# Pairing a minibinder with the edge of a sporulation protein

A glutamate on one helix of the target, the Stage 0 sporulation protein A homolog from Eubacteriales, stands beside an exposed β-strand, where a binder can meet both its charge and the strand's backbone. The structures and outcomes described here are all computational predictions, and none comes from an assay.

Target, possibly a single domain of the protein: MYNVALIDNDIKCLEYMSRLLEGNEHITSLTCFQQRDGYLEELQKGNIHIAFIRLGSPGLHGFSLAKATRKVSPVTRIVFLASADSHAVIAFEERASGYLVLPVKQKRLDEVVENIMKRDLWRRGGLPE

Starting minibinder, 73 residues: MEEIFEEALKLFKKTKDDEEESKEVKDYKLRARKDKESGRITATVTFPNGMRKTRARRNYDEAEDYVEEIFEN

The two are predicted to dock like this:
């Protein structure tokens, strides 16, 4: 079961994505942030397993946030959200656990979460390294 | 904070199967949803700073447990 963070300063996209994440049976805790500082404060508590980080939204600086995430909590899995495929190359460079193109369908989100879960089970049958 | 906690408890207890109920109290937005098909219950609080916390479980713990986790963590 996963504790999930969603970081997106676009309120409508945040609402849409939060509803999809709430529908995934493996997610027991979801915290949504519109600002990077609030997310980083919660991240330091050490209980975020997966962070969904929006790319291409002014003021959020999602790649910088991903680097900060790896520094503060290297075990946290990162999934990027973007409106275009052009960010896929950068997601590889950031060693992301997944990449979702908006608008996201429930099945695609569930596949990403399931892939993370299978990787965790293969390693230790549980939570991040 | 006690007022918001109590209002969240009331909302969670009043929400019927396959319904979503919401309420705004001061600058907080409260939401509860019960999904009969999956048996999943969600409780969501949007704080005045825009942070939103959701707790969702299949088991029917007391509403207080869900709400406590939101306000304590």
């Amino acid at each position: 079961m996963y504790n999930v963070a969603l970081i997106d300063n676009d309120i409508k996209c945040l609402e849409y994505m939060s509803r999809l994440l709430e529908g995934n049976e493996h997610i027991t805790s979801l915290t949504c942030f519109q600002q990077r500082d609030g997310y980083l404060e919660e991240l330091q508590k050490g209980n975020i397993h997966i962070a969904f980080i929006r790319l291409g939204s002014p003021g959020l600086h999602g790649f910088s946030l991903a680097k900060a995430t790896r520094k503060v909590s290297p075990v946290t899995r990162i999934v990027f959200l973007a409106s275009a495929d052009s960010h896929a190359v950068i997601a590889f460079e950031e060693r992301a656990s997944g990449y979702l193109v908006l608008p996201v369908k429930q099945k695609r989100l569930d596949e990403v979460v399931e892939n993370i879960m299978k990787r965790d089970l293969w390693r230790r049958g549980g939570l991040p390294e | 904070m006690e007022e918001i906690f109590e209002e969240a408890l009331k909302l969670f207890k009043k929400t019927k199967d396959d319904e979503e109920e919401s309420k705004e109290v001061k600058d907080y937005k409260l939401r509860a949803r019960k999904d009969k098909e999956s048996g999943r219950i969600t409780a969501t609080v949007t704080f005045p700073n825009g942070m939103r916390k959701t707790r969702a479980r299949r088991n029917y713990d007391e509403a207080e447990d869900y709400v406590e986790e939101i306000f304590e963590n």

That glutamate is target Glu22. The binder's fourth strand pairs with the target from Thr28 to Cys32, while its other strands reach Glu22, nearby Arg19 and the loop after the helix. Every mutation is in the binder, and each variant is made from and compared with the incumbent, the best design so far.

## The paired strand and the adjoining loop

K53V alters binder Lys53, which lies in the fourth strand and only grazes target Leu30, Thr31 and Glu42. The mutation renders the binder less potent in prediction, and no reliable complex emerges. Valine usually suits strands, but it lacks the reach and charge that may complement Glu42.

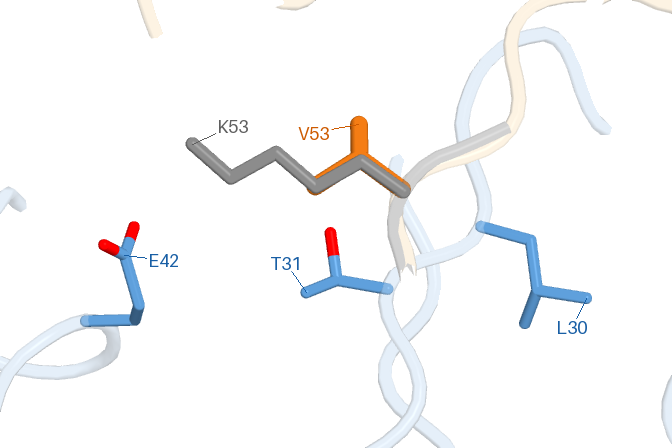
K53V near target Leu30, Thr31 and Glu42, with the old side chain gray, the new one orange and target residues blue. In every panel, a dashed line is a polar contact in that particular model; a bond that most other predictions lack is treated as absent in the text.

R40I replaces a third-strand arginine that hydrogen-bonds to the backbone of target Glu22, Asn24, Glu25 and Ile27 and rests against Glu25. The variant is predicted to bind less avidly than the incumbent, with its placement uncertain. Arginine can donate hydrogen bonds to several carbonyls at a helix end, whereas an isoleucine side chain donates none.

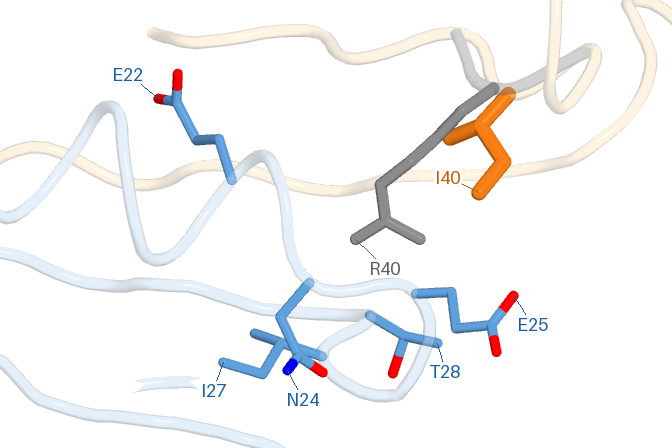
R40I beside target Glu22, Asn24, Glu25, Ile27 and Thr28.

R40H+G50V changes the same arginine along with binder Gly50, a fourth-strand residue that brushes target Cys32 and Gln34. Against the incumbent, it loses on predicted affinity and has no dependable pose. Histidine may be too short for the loop, or valine too bulky for the glycine's place; the pair cannot be separated.

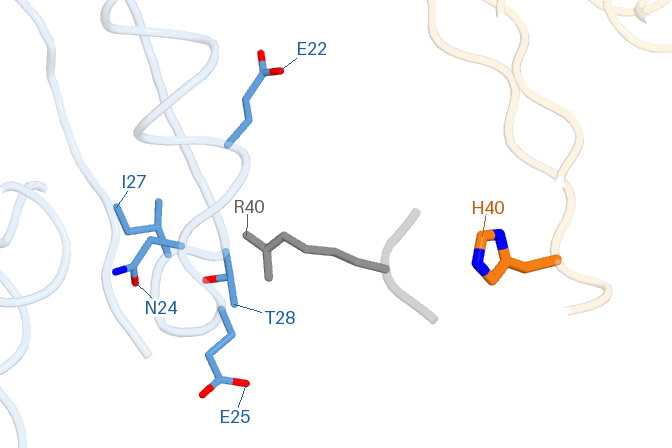
R40H, laid onto the earlier design's pose, near target Glu22, Asn24, Glu25, Ile27 and Thr28.

## The charged face of the helix

E20K reverses the charge of binder Glu20, the first strand's salt-bridge partner for target Arg19. It is predicted to weaken binding, and the binder finds no convincing position. An attraction has presumably become a repulsion.

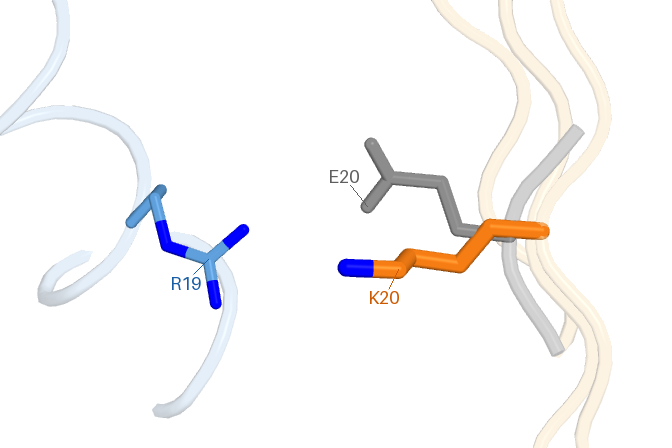
E20K opposite target Arg19.

R31W replaces a second-strand arginine that forms a salt bridge with target Glu22 and lies against Arg19 despite their like charges. It renders the binder less potent in the model, leaving the docking unresolved. The bridge to Glu22 may be worth more than relief from that repulsion, and tryptophan may also fit poorly.

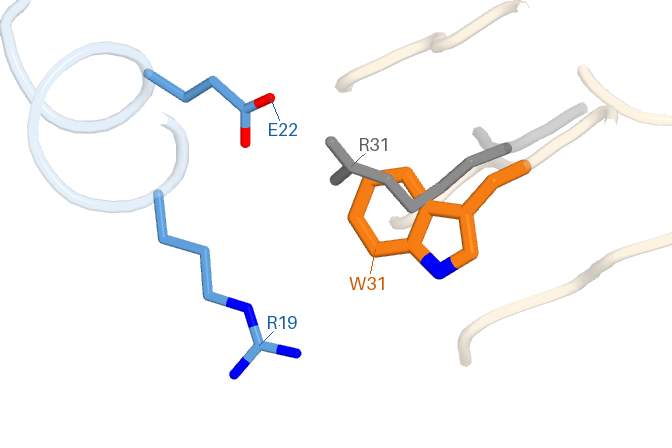
R31W with target Arg19 and Glu22.

## Across the sheet

R31K+M51F changes that bridging arginine and binder Met51, which rests on target Thr31 and Phe33. The variant is expected to bind less avidly than the incumbent, and no trustworthy pose results. Lysine keeps the charge without arginine's flat, forked tip, while phenylalanine is stiffer than methionine. Either could be responsible.

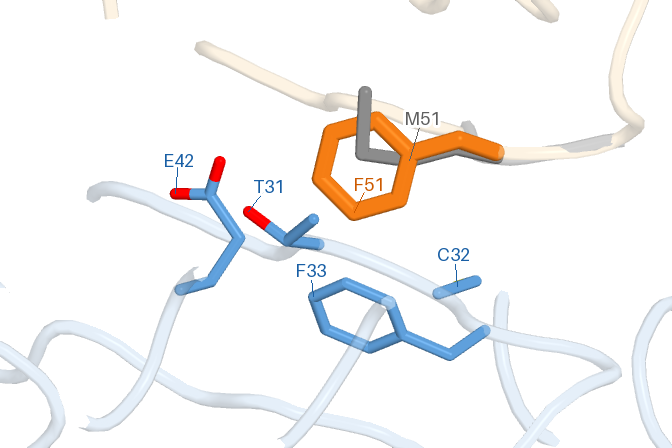
M51F, laid onto the earlier design's pose, near target Thr31, Cys32, Phe33 and Glu42.

K53S shortens the binder lysine that skims target Leu30, Thr31 and Glu42. Against the incumbent, it loses on computed affinity, without a clear binding geometry. Since a small polar residue fares like valine, valine's hydrophobicity is unlikely to be the whole explanation.

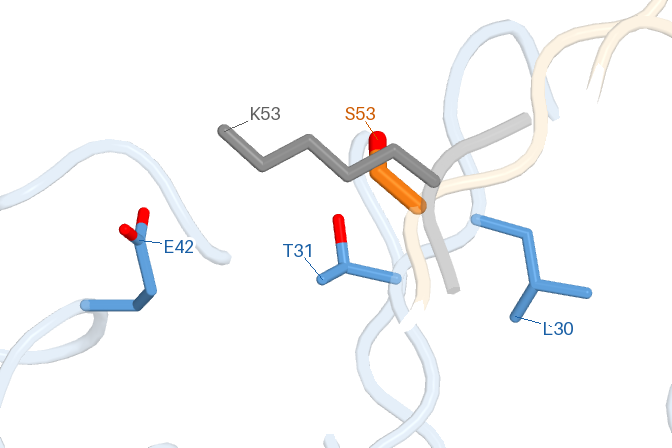
K53S near target Leu30, Thr31 and Glu42.

K53L puts a larger hydrocarbon in that lightly touching position. It is predicted to weaken binding, and the pose is again uncertain. All three replacements remove a positive charge, a plausible common cause, although lysine's sparse contacts do not establish it.

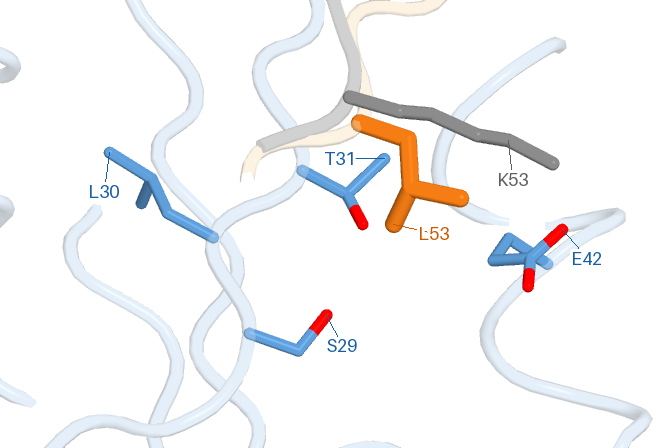
K53L near target Ser29, Leu30, Thr31 and Glu42.

## Between helix and strand

E20L removes the binder carboxylate paired with target Arg19. It renders the binder less potent by prediction, with no well-defined complex. Leucine introduces no repulsion, so this result and E20K together suggest that the salt bridge itself matters.

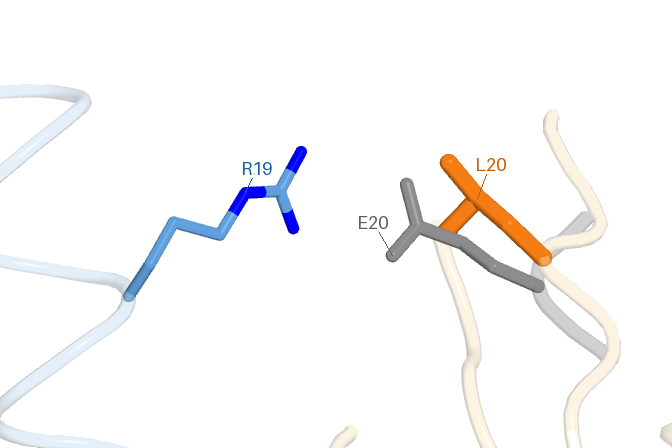
E20L opposite target Arg19.

R52M replaces a fourth-strand arginine that forms a salt bridge with target Glu15, a hydrogen bond with Ser18 and a backbone pairing with Cys32. The variant is predicted to bind more avidly than the incumbent and takes its place. Met52 gives up both polar side-chain contacts, keeps the backbone bond and packs against Cys32. A flexible, nonpolar chain probably suits this spot because it covers the cysteine without the cost of drawing a charge out of water.

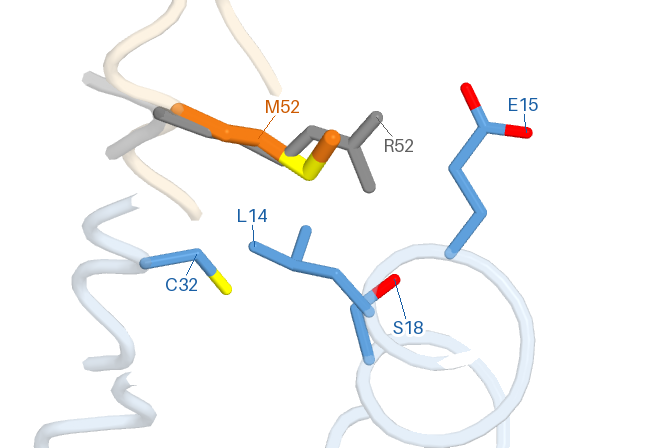
R52M among target Leu14, Glu15, Ser18 and Cys32.

E21K+T44A changes binder Glu21, which has no lasting target contact, and Thr44, which hydrogen-bonds to target Glu22 from the third strand. It roughly ties with the incumbent on predicted affinity and is not retained. Lys21 makes no steady contact either, and Ala44 hardly reaches Glu22. The threonine's bond looks dispensable, unless the two mutations offset each other.

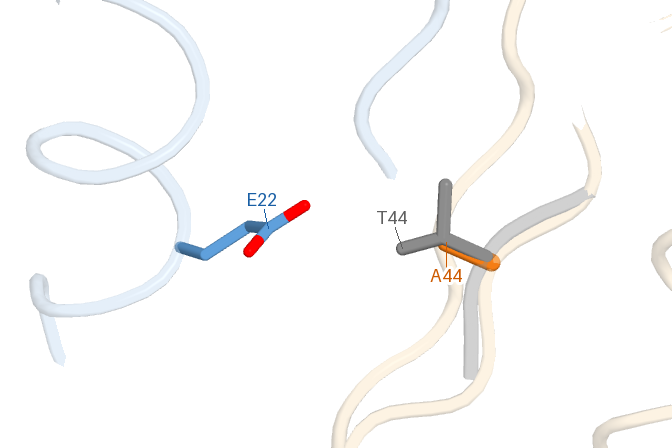
T44A beside target Glu22.

## Along the fourth strand

M52I+R55E replaces the binder methionine on target Cys32 and the arginine that hydrogen-bonds to and leans on target Ser29. The pair is predicted to weaken binding greatly, and no credible pose remains. Isoleucine's branch may crowd the space methionine occupies, or glutamate may be a poor substitute beside Ser29, but neither mutation is tested alone.

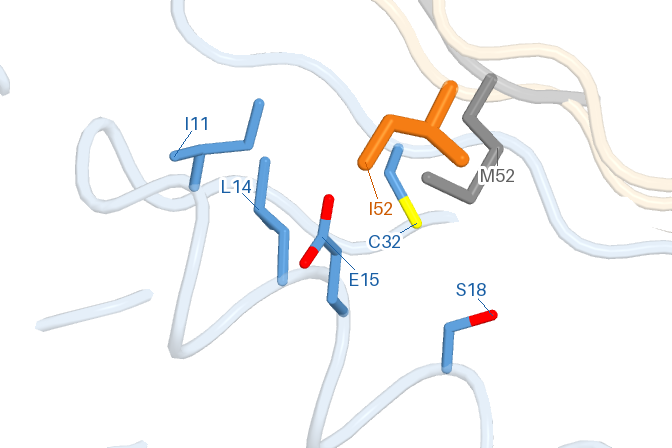
M52I among target Ile11, Leu14, Glu15, Ser18 and Cys32.

K14E+M51I changes binder Lys14, in the first helix and without steady target contact, and Met51, which lies on target Thr31 and Phe33. The pair renders the binder more potent in prediction, and both mutations are carried forward. Glu14 stays clear of the target, while Ile51 packs on Phe33 alone. A β-branched residue may steady the strand while still covering the ring, though the distant charge reversal could also contribute.

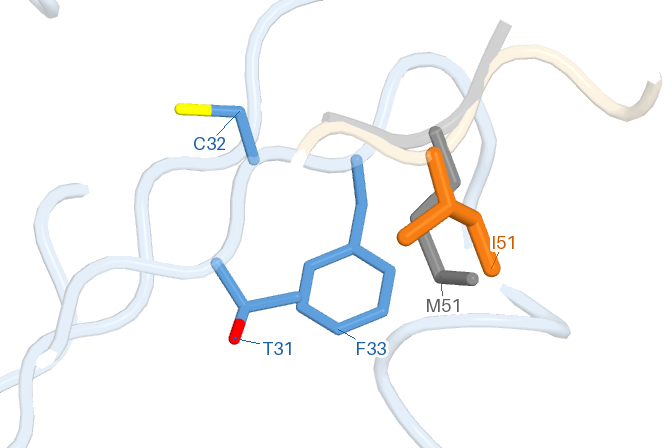
M51I near target Thr31, Cys32 and Phe33.

A56I enlarges a binder residue whose only contact is a backbone hydrogen bond with target Thr28. The variant is expected to bind more avidly and becomes the incumbent. Ile56 keeps that bond and packs on target Glu22, Ile27 and Thr28. Meanwhile, binder Arg40 loses its packing on target Glu25 and its bond to the Ile27 backbone, and binder Arg58 loses a salt bridge with Glu25. Filling the space beside the paired strands apparently outweighs these losses.

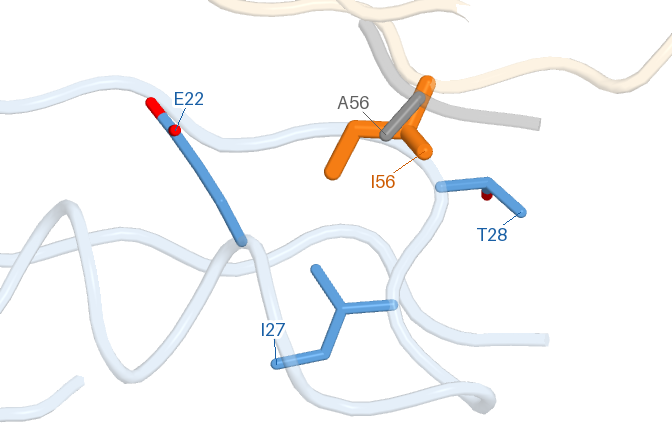
A56I against target Glu22, Ile27 and Thr28.

T54I alters binder Thr54, which packs on target Glu22 and pairs its backbone with Leu30. Against the incumbent, it loses heavily on predicted affinity, and its position cannot be assigned with confidence. Both residues are β-branched, so the likely difficulty is exchanging a hydroxyl for a larger hydrocarbon group next to a carboxylate.

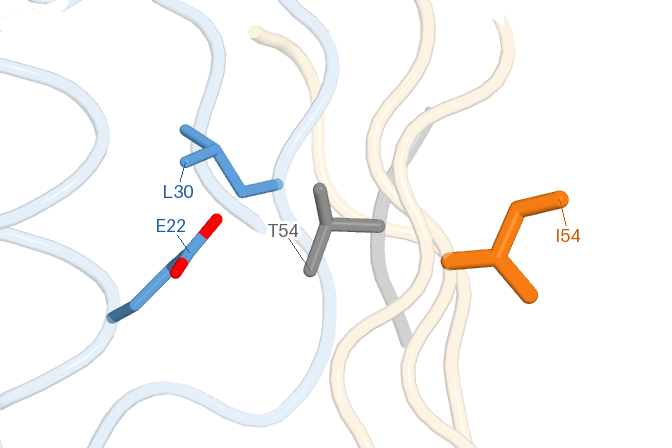
T54I, laid onto the earlier design's pose, near target Glu22 and Leu30.

## The binder's periphery and the central sheet

E64R reverses a charge in the binder's second helix, where Glu64 has no persistent target contact. It is predicted to strengthen binding greatly, and the variant becomes the incumbent. Arg64 has no steady contact either, and binder Ile56 no longer packs on target Glu22. The contacts do not explain the gain; an effect on the binder's fold or on long-range electrostatics is possible.

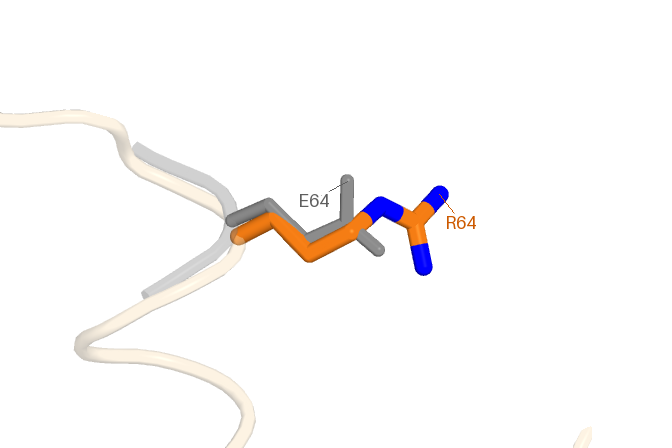
E64R, with no target residue close enough to be drawn.

M1S+T54I changes the binder's first residue, which makes no regular target contact, and the threonine that meets target Glu22 and Leu30. The pair renders the binder far less potent in the model. Ser1 remains uninvolved, but Ile54 now packs on target Leu14, Glu15, Ser18 and Cys32, without the bond to Leu30, and binder Ile56 leaves target Ile27. The strand seems to have slipped along the target, consistent with isoleucine being ill suited beside Glu22.

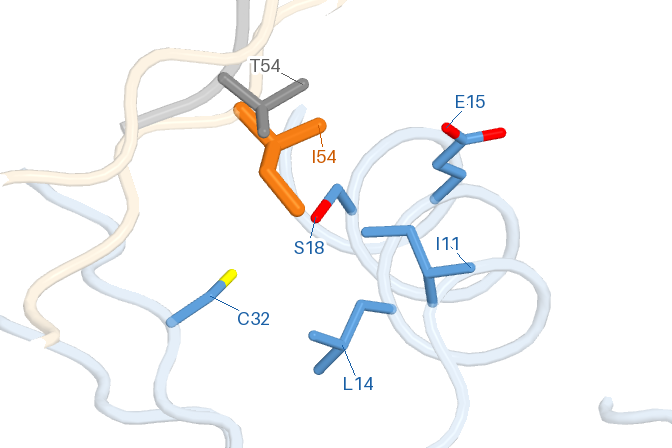
T54I, with the old binder laid onto the new pose, near target Ile11, Leu14, Glu15, Ser18 and Cys32.

R40H+I51F replaces binder Arg40, now hydrogen-bonded only to the backbone of target Glu22, and Ile51, which sits on target Phe33. The variant is predicted to bind far less avidly than the incumbent and yields no secure pose. Each substitution has appeared in another losing pair, but neither is isolated. The result for R40I makes loss of the arginine a reasonable suspect.

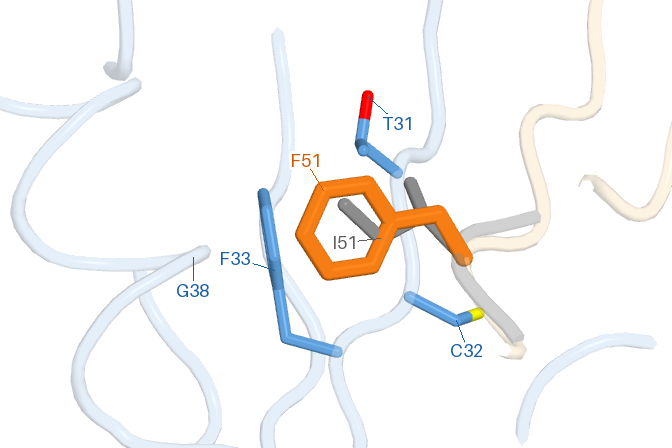
I51F near target Thr31, Cys32, Phe33 and Gly38.

## The assembled interface

The best design overall carries K14E+M51I+R52M+A56I+E64R. It is predicted to bind far better than the starting design, and its interface is modelled with confidence.

Final sequence: MEEIFEEALKLFKETKDDEEESKEVKDYKLRARKDKESGRITATVTFPNGIMKTRIRRNYDEARDYVEEIFEN

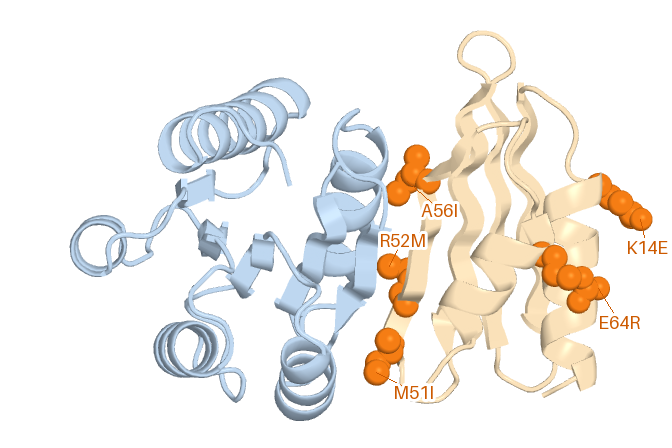
The whole final complex, with the target pale blue, the binder pale orange and side chains that differ from the start as orange spheres.

The predictions favor a binder strand held in register by backbone bonds from positions 52, 54 and 56 to target Cys32, Leu30 and Thr28. Along it they favor nonpolar packing: flexible methionine at 52 on target Cys32, isoleucine at 56 on target Ile27 and Thr28, and, on less direct evidence, isoleucine at 51 on target Phe33. Binder position 54, beside target Glu22, is better served by small, polar threonine.

Around this strand the favored residues are charged. Binder Glu20 pairs with target Arg19, binder Arg31 and Arg40 engage the side chain and backbone of target Glu22, and binder Arg55 meets target Ser29. Binder Lys53 and Arg64 are also preferred, for reasons their contacts leave open.

The models argue against isoleucine at binder position 54 and against the uncharged replacements tried at 20, 31, 40 and 53, as well as charge reversal at 20. Histidine at 40 and phenylalanine at 51 warrant caution, although both appear only in combinations.